Student: The target is a STAS domain-containing protein from Bacillales: MSSLLTYVLELDQANQQIQNLSAPIVPITKGLAILPIIGDITGTRAQTIIHIALSYSQEMSLTHLVIDLSGILKIDNTISGYLLSMVNMLRLVGVEPILTGFRPDMAIKAHEINIDLGDVKIYSNVREALSRIGLAST

The starting nanobody, numbered sequentially along its chain: QVQLVESGGGLVQVGGSLRLSCVVSGSSFLVGTVGWYRQAPGKRREMVADIDFMGTTKYAGSVKGRFTISRDNAKKTSYLQMNNVKPEDTGVYYCRLSFQDDYWGQGTQVTVSS

Co-folded model of the target and the binder:
């Protein structure tokens, strides 16, 4: 009993550490990557995600970063503030962010609370975003 | 290597105004919390104000309503606007950047004269 409980607690701690410390940026082609954001976005996690995004963008000389929101738990004024800060900071370092994956329930909520993400481009999914980037570069 | 350089200190009359600046080298500024601290002779260094990466501010009770902290991410600079200064505001003002580690400037002297 106690050994099994210890094992389960250690798995839960390891999974939380993976989610909290990981920012699995997925390279697509030269200058373009995808950042999927999954789960809850706390202030500390938002700070870490933004730091990793900025660092990766510089190391890999990105021109665009697709930020996939399909896996976030909710949208509210606090989370929209984190996203807007990330958008603005990426632009300061020469990276154009693109948002994707607003689920219908989140889109309704964002409209209800009048969330303002500025002039950032938003597409329904990553595939559409990649298609639009390819059309713009041809 | 993060470096912080404060400026704008000097002599100011009671009731006057002064603006301090802190220029930060490096991208850690963008994600870090910038703080202003002060130390009077013979006293501990105390928090005056801070501003996080979202722009959320906190103030010591003794300066609330008189001081305003701000940040300019494009210039990697934080400002502390000191209005209606009092003799107890005299001290060395230090800039702090907090992200993973703490980084401090060398300080700038503020002297409030009556």
């Amino acid at each position: 009993m106690s050994s099994l409980l210890t094992y389960v607690l250690e798995l839960d701690q390891a999974n939380q550490q993976i989610q909290n410390l990981s920012a699995p940026i997925v390279p697509i082609t030269k200058g373009l990557a995808i950042l999927p954001i999954i789960g809850d976005i706390t202030g500390t996690r938002a700070q870490t995600i933004i730091h990793i995004a900025l660092s990766y963008s510089q190391e890999m000389s990105l021109t665009h970063l697709v930020i996939d929101l399909s896996g976030i738990l909710k949208i509210d004024n606090t989370i929209s503030g984190y996203l807007l800060s990330m958008v603005n900071m990426l632009r300061l370092v020469g990276v154009e962010p693109i948002l994707t994956g607003f689920r219908p329930d989140m889109a309704i909520k964002a409209h209800e609370i009048n969330i303002d993400l500025g002039d950032v481009k938003i597409y329904s999914n990553v595939r559409e975003a990649l298609s639009r980037i390819g059309l713009a570069s041809t | 290597q993060v470096q912080l350089v404060e400026s704008g200190g000097g002599l100011v009359q009671v009731g006057g105004s002064l603006r301090l600046s802190c220029v930060v080298s490096g991208s850690s500024f963008l994600v870090g919390t910038v703080g202003w601290y002060r130390q009077a002779p013979g006293k501990r260094r105390e928090m005056v104000a801070d501003i996080d990466f979202m722009g959320t501010t906190k103030y010591a009770g003794s300066v609330k309503g008189r001081f305003t902290i701000s940040r300019d991410n494009a210039k990697k600079t934080s400002y502390l606007q000191m209005n209606n200064v009092k003799p107890e505001d005299t001290g060395v003002y230090y800039c702090r950047l907090s992200f993973q580690d703490d980084y401090w400037g060398q300080g700038t002297q503020v002297t409030v004269s009556s």

Tutor: Every structure and effect here comes from computational prediction, not measurement.

Student: Would ordering Ser27Gln + Leu30Ser give me a better binder?

Tutor: No, a far worse one is predicted, with no reliable pose. In the binder's CDR1, Ser27 only grazes the target's Gln58, but Leu30 rests on its Leu54 and Met89. A small, polar serine probably covers that greasy patch poorly.

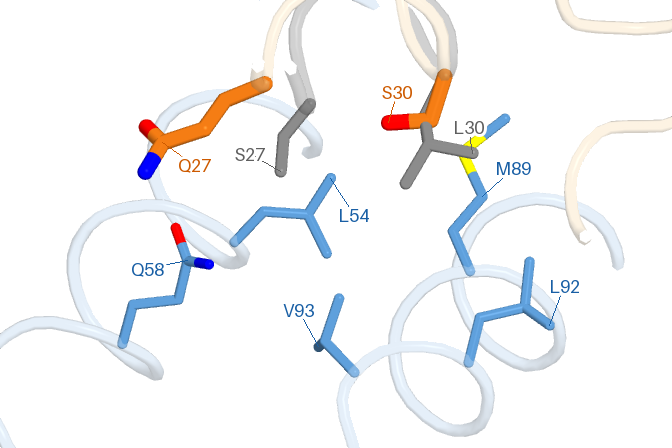
Leu30Ser + Ser27Gln overlaid on the starting pose near Leu54, Gln58 and Met89, with old side chains gray, new ones orange and target residues blue. The close-ups each come from a single predicted structure, whose polar contacts are dashed; the text goes by what most predictions agree on, which may be fewer bonds.

Student: Is binding better after Ser27Ile + Asp101Glu, or not?

Tutor: Better, as modelled, so this becomes the incumbent. Ile27 reaches the target's Leu54 and Ser55, plausibly burying more nonpolar surface than serine. Position 101 in CDR3 makes no lasting contact either way, though its contribution isn't isolated.

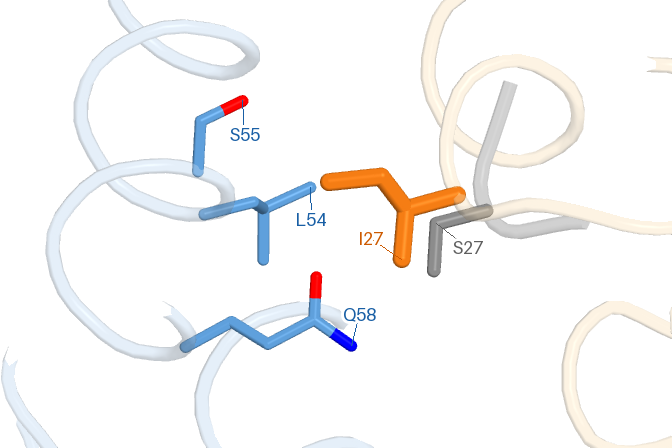
Ser27Ile beside the target's Leu54, Ser55 and Gln58.

Student: What's the effect of Ile27Tyr + Phe53Arg + Phe99His?

Tutor: Negative, strongly so in the prediction, and no dependable complex forms. The incumbent's Phe53, in CDR2, lies against the target's Gln47, Ile50 and Tyr82, and Phe99, in CDR3, against its Gln47 and His51. Charge may suit the first site badly, but all three mutations disturb contacts.

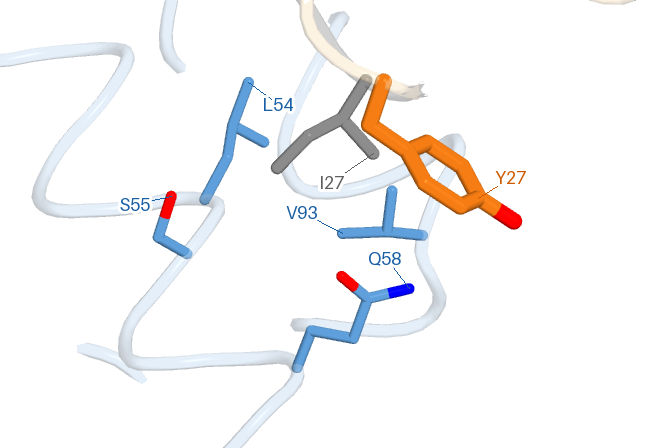
Ile27Tyr overlaid on the incumbent's pose, near the target's Leu54 and Ser55.

Student: True or false: with Ile27Ser + Ser28Ala + Asp52Glu, the nanobody no longer binds as well as the incumbent.

Tutor: True, it is predicted to bind far less well. Ser27 loses the target's Leu54 and only skims Ser55 and Gln58, while Ala28 gives up a faint touch on its His51. Position 52 has no stable contact before or after. Lost hydrophobic packing is a likely contributor.

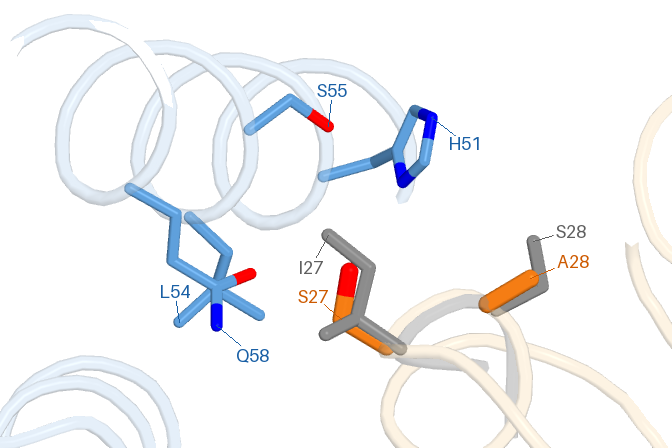
Ile27Ser + Ser28Ala near the target's His51, Leu54 and Ser55.

Student: Would Ile27Asn + Phe53Asp + Phe99Trp be an upgrade?

Tutor: No, expect a much worse binder, with uncertain placement. Two nonpolar side chains facing the target's Leu54 and Ile50 turn polar or charged, and such groups are costly to bury. Tryptophan can't be judged in that company.

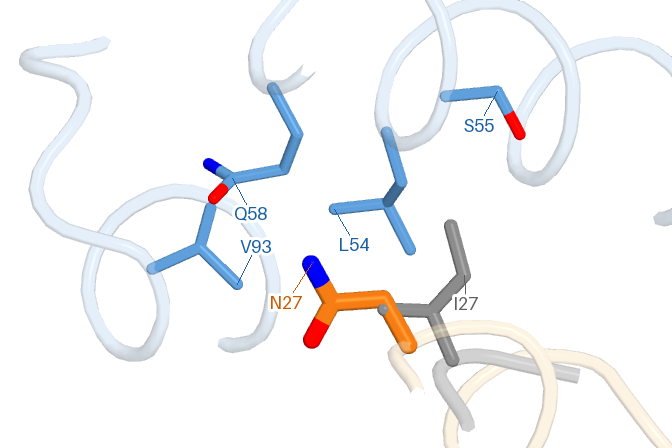
Ile27Asn beside the target's Leu54, Ser55 and Gln58.

Student: Does Ser28Asp + Gln100Ile improve binding, or not?

Tutor: It doesn't. Predicted binding is far worse, without a trustworthy pose. Both original residues merely brush the target's His51, so the contacts don't explain a loss this large.

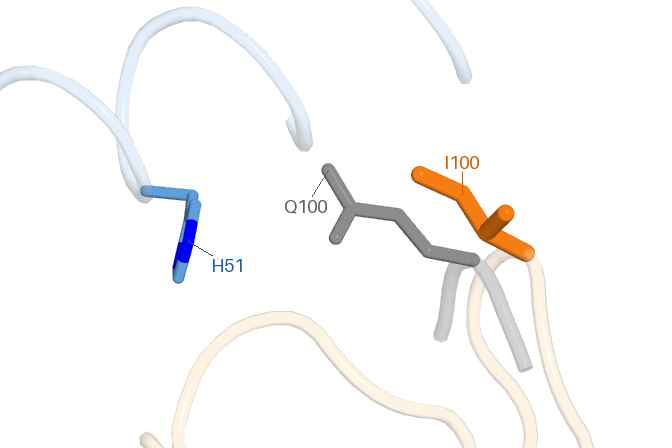
Gln100Ile overlaid on the incumbent's pose, near the target's His51.

Student: What does Val31Glu + Gly32Leu do to binding?

Tutor: Harm, and the predicted harm is large, leaving no settled pose. The binder's Val31 sits against the target's Ile50 and His51, and its backbone hydrogen-bonds to Gln47, which Gly32 just grazes. Burying a charge or replacing flexible glycine could upset this stretch of CDR1.

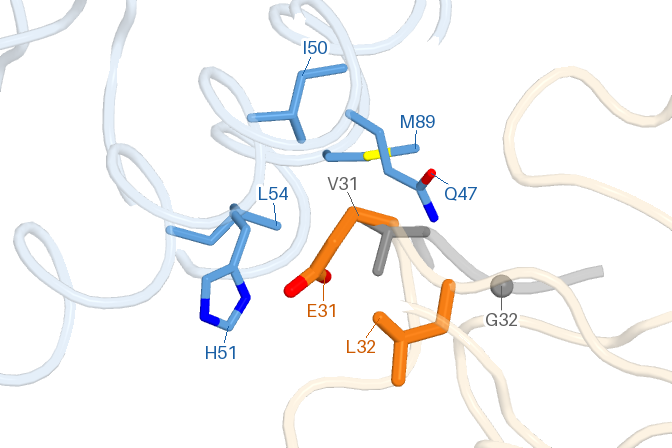
Val31Glu + Gly32Leu near the target's Gln47, Ile50 and His51.

Student: True or false: Leu30Phe + Phe53Tyr binds less well than the incumbent.

Tutor: True, far less well by prediction, and its position is unresolved. Leucine against the target's Leu54 and Met89 becomes a larger ring, while the ring against its Ile50 and Tyr82 gains a hydroxyl. Either might fit poorly, and this mutant can't tell us which.

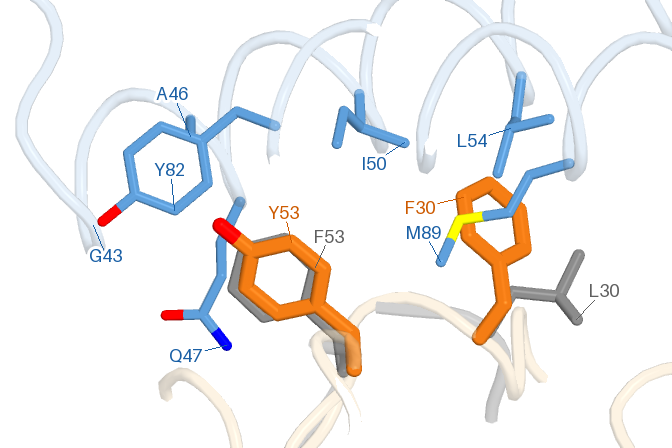
Phe53Tyr + Leu30Phe overlaid on the incumbent's pose, near the target's Ile50, Leu54, Tyr82 and Met89.

Student: Would ordering Ile27Leu + Val31Ile get me a better binder?

Tutor: No, a roughly equivalent one is predicted, so the incumbent stays. Leu27 leans on the target's Gln58 instead of Leu54 and Ser55. Ile31 keeps valine's contacts, including the backbone hydrogen bond, suggesting room for one more carbon.

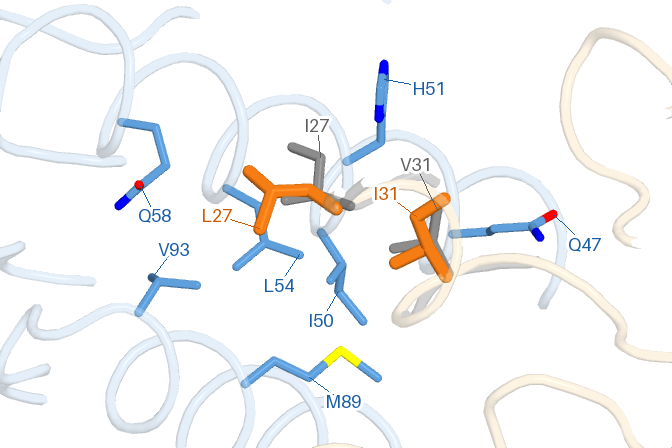
Val31Ile + Ile27Leu near the target's Gln47, Ile50, His51 and Gln58.

Student: Is binding better after Leu30Tyr + Phe99Leu, or not?

Tutor: Not. It's modelled as far worse, with no convincing arrangement. Tyrosine brings a hydroxyl toward the target's nonpolar Leu54 and Met89, while leucine removes the flat ring against its His51. Either could be costly.

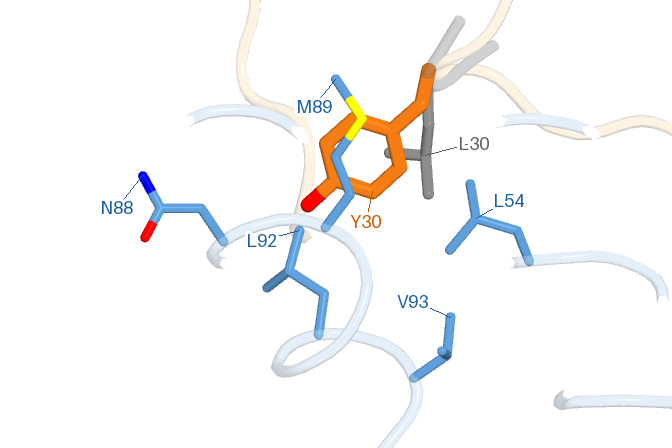
Leu30Tyr overlaid on the incumbent's pose, near the target's Leu54, Met89 and Leu92.

Student: What's the effect of Ile27Leu + Ser28Leu?

Tutor: Positive, in the prediction, making this the new incumbent. Leu27 now meets the target's Leu54 and Gln58, while Leu28, like serine, only brushes its His51. Ile27Leu brought no gain alongside Val31Ile, so Leu28 may help, though the contacts don't show how.

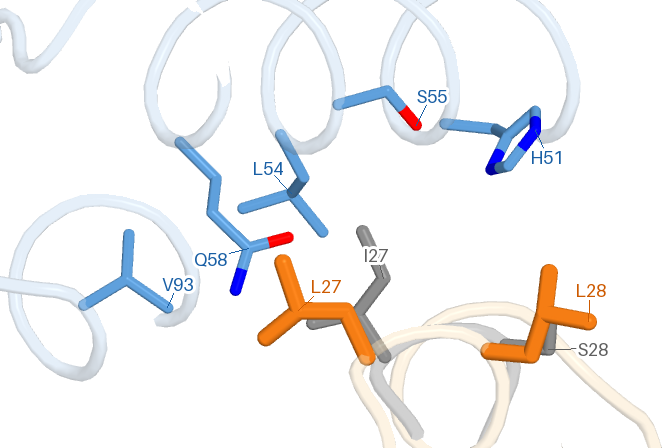
Ile27Leu + Ser28Leu beside the target's His51, Leu54 and Gln58.

Student: True or false: Phe53Ile + Phe99His falls short of the incumbent.

Tutor: True, far short in predicted binding, with no reliable pose. Both phenyl rings flanking the target's Gln47 are gone. Isoleucine is still hydrophobic, so shape may matter at 53, unless the smaller, more polar His99 accounts for the loss.

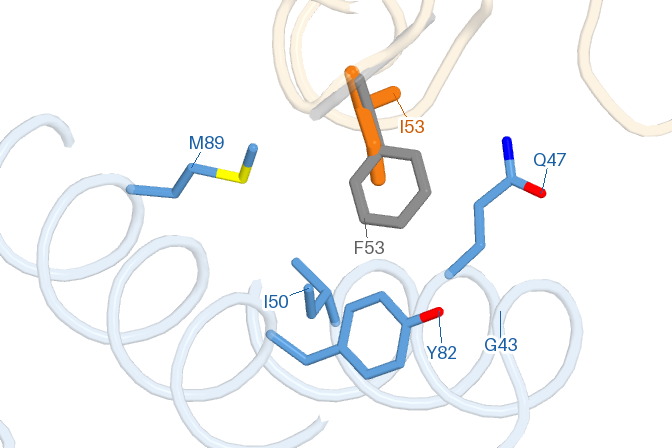
Phe53Ile overlaid on the incumbent's pose, near the target's Gln47, Ile50 and Tyr82.

Student: Would Leu30Glu + Phe99Gly give me a better binder?

Tutor: No, a much worse one is expected, and its placement is doubtful. Glutamate would put charge by the target's Leu54 and Met89, and glycine leaves no side chain to cover its His51.

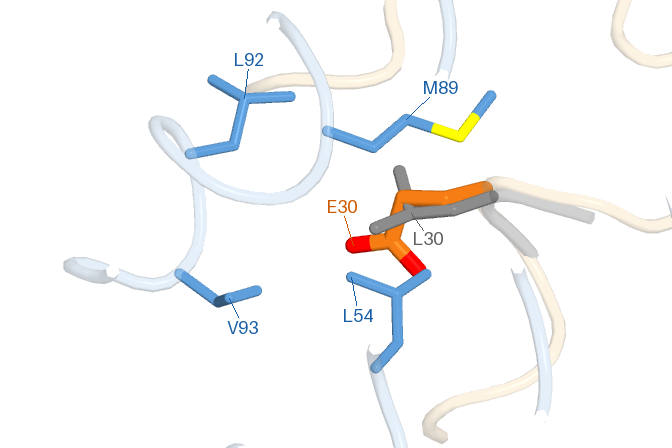
Leu30Glu overlaid on the incumbent's pose, near the target's Leu54 and Met89.

Student: Does Leu28Asp + Leu30Ile help binding, or not?

Tutor: It doesn't. The prediction is far worse, lacking a credible complex. Aspartate at 28, near the target's His51, has now appeared in two large losses. Isoleucine also branches closer to the backbone than leucine and may fit the target's Leu54 and Met89 less well.

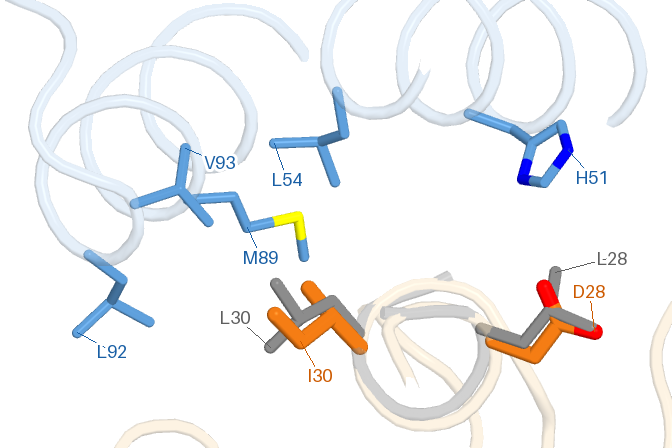
Leu30Ile + Leu28Asp near the target's His51, Leu54 and Met89.

Student: What's the effect of Leu30Phe + Thr56Lys + Phe99Tyr?

Tutor: Positive, as computed, and it becomes the incumbent. Phe30 keeps the target's Leu54 and Met89 and adds Leu92 and Val93. Tyr99 retains the packing on its Gln47 and His51 and gains a hydrogen bond to His51. Position 56 in CDR2 still has no persistent contact. Elsewhere, the binder's Leu28 settles onto the target's His51, and its Met54 reaches the target's Ser85.

No single mutation can claim the gain. Still, Phe30 fits here, which casts suspicion on Phe53Tyr in the earlier pairing, although the background differs.

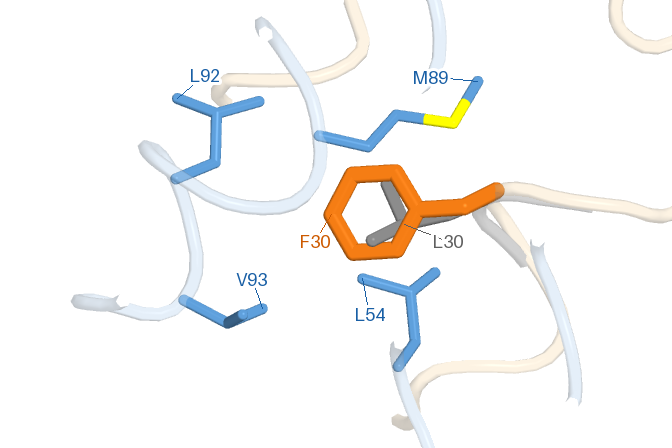
Leu30Phe beside the target's Leu54, Met89, Leu92 and Val93.

Student: True or false: with Leu27Ile + Phe53Asn + Tyr99Gln, binding drops below the incumbent's.

Tutor: True, predicted binding drops sharply, and the pose is uncertain. Ile27 served in an earlier incumbent, so the likelier cause is swapping the rings against the target's Ile50, Tyr82 and His51 for smaller polar amides.

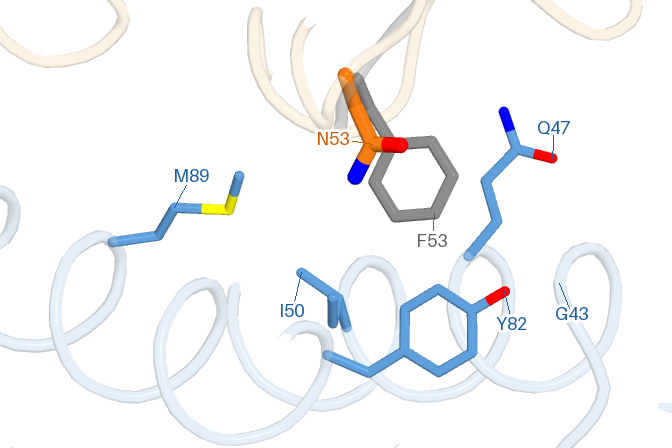
Phe53Asn overlaid on the incumbent's pose, near the target's Gln47, Ile50 and Tyr82.

Student: Would ordering Leu27Asn + Tyr99His give me a better binder?

Tutor: No, a far worse one is predicted, with no dependable pose. Asparagine is a poor partner for the target's Leu54, and the shorter histidine may not reproduce tyrosine's hydrogen bond to its His51.

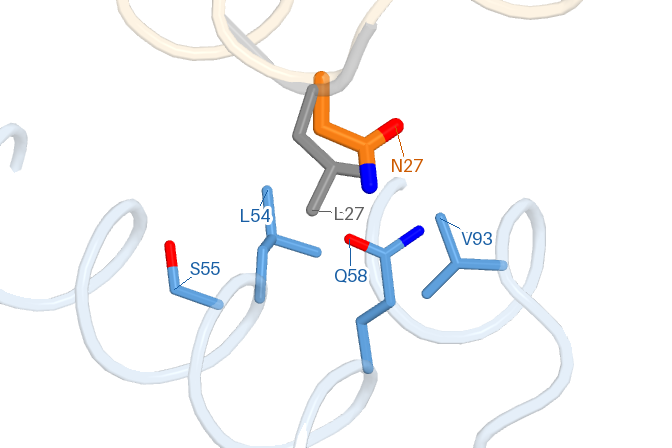
Leu27Asn overlaid on the incumbent's pose, near the target's Leu54 and Gln58.

Student: Which design is best overall?

Tutor: The one carrying Ser27Leu + Ser28Leu + Leu30Phe + Thr56Lys + Phe99Tyr + Asp101Glu. Its modelled interface is confident, and its predicted binding is far better than the start's: QVQLVESGGGLVQVGGSLRLSCVVSGLLFFVGTVGWYRQAPGKRREMVADIDFMGKTKYAGSVKGRFTISRDNAKKTSYLQMNNVKPEDTGVYYCRLSYQEDYWGQGTQVTVSS

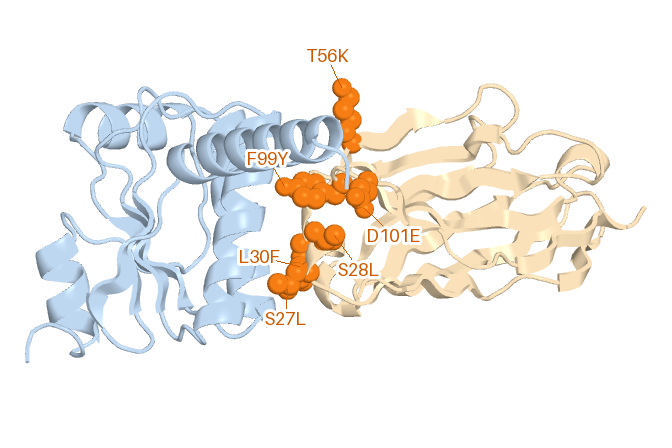
The final complex, with the target pale blue, the binder pale orange and side chains that differ from the start as orange spheres.

Student: What does this target want from a binder?

Tutor: The predictions favor mostly hydrophobic coverage of its helices. In the binder's CDR1, that means leucine or isoleucine at 27 against the target's Leu54, leucine at 28 by its His51, and phenylalanine at 30 across its Leu54, Met89, Leu92 and Val93. Valine or isoleucine suits 31, whose backbone hydrogen-bonds to the target's Gln47.

In CDR2, they favor keeping Phe53 against the target's Gln47, Ile50 and Tyr82, since every mutant replacing it fares far worse. The binder's Met54 covers the target's Gly81, Tyr82 and Ser85, though no alternative is tested. In CDR3, position 99 suits phenylalanine or tyrosine, the latter adding a hydrogen bond to the target's His51.

They disfavor charged or small polar side chains at these positions, including histidine at 99. Because every mutant combines mutations, these single-position preferences remain inferences.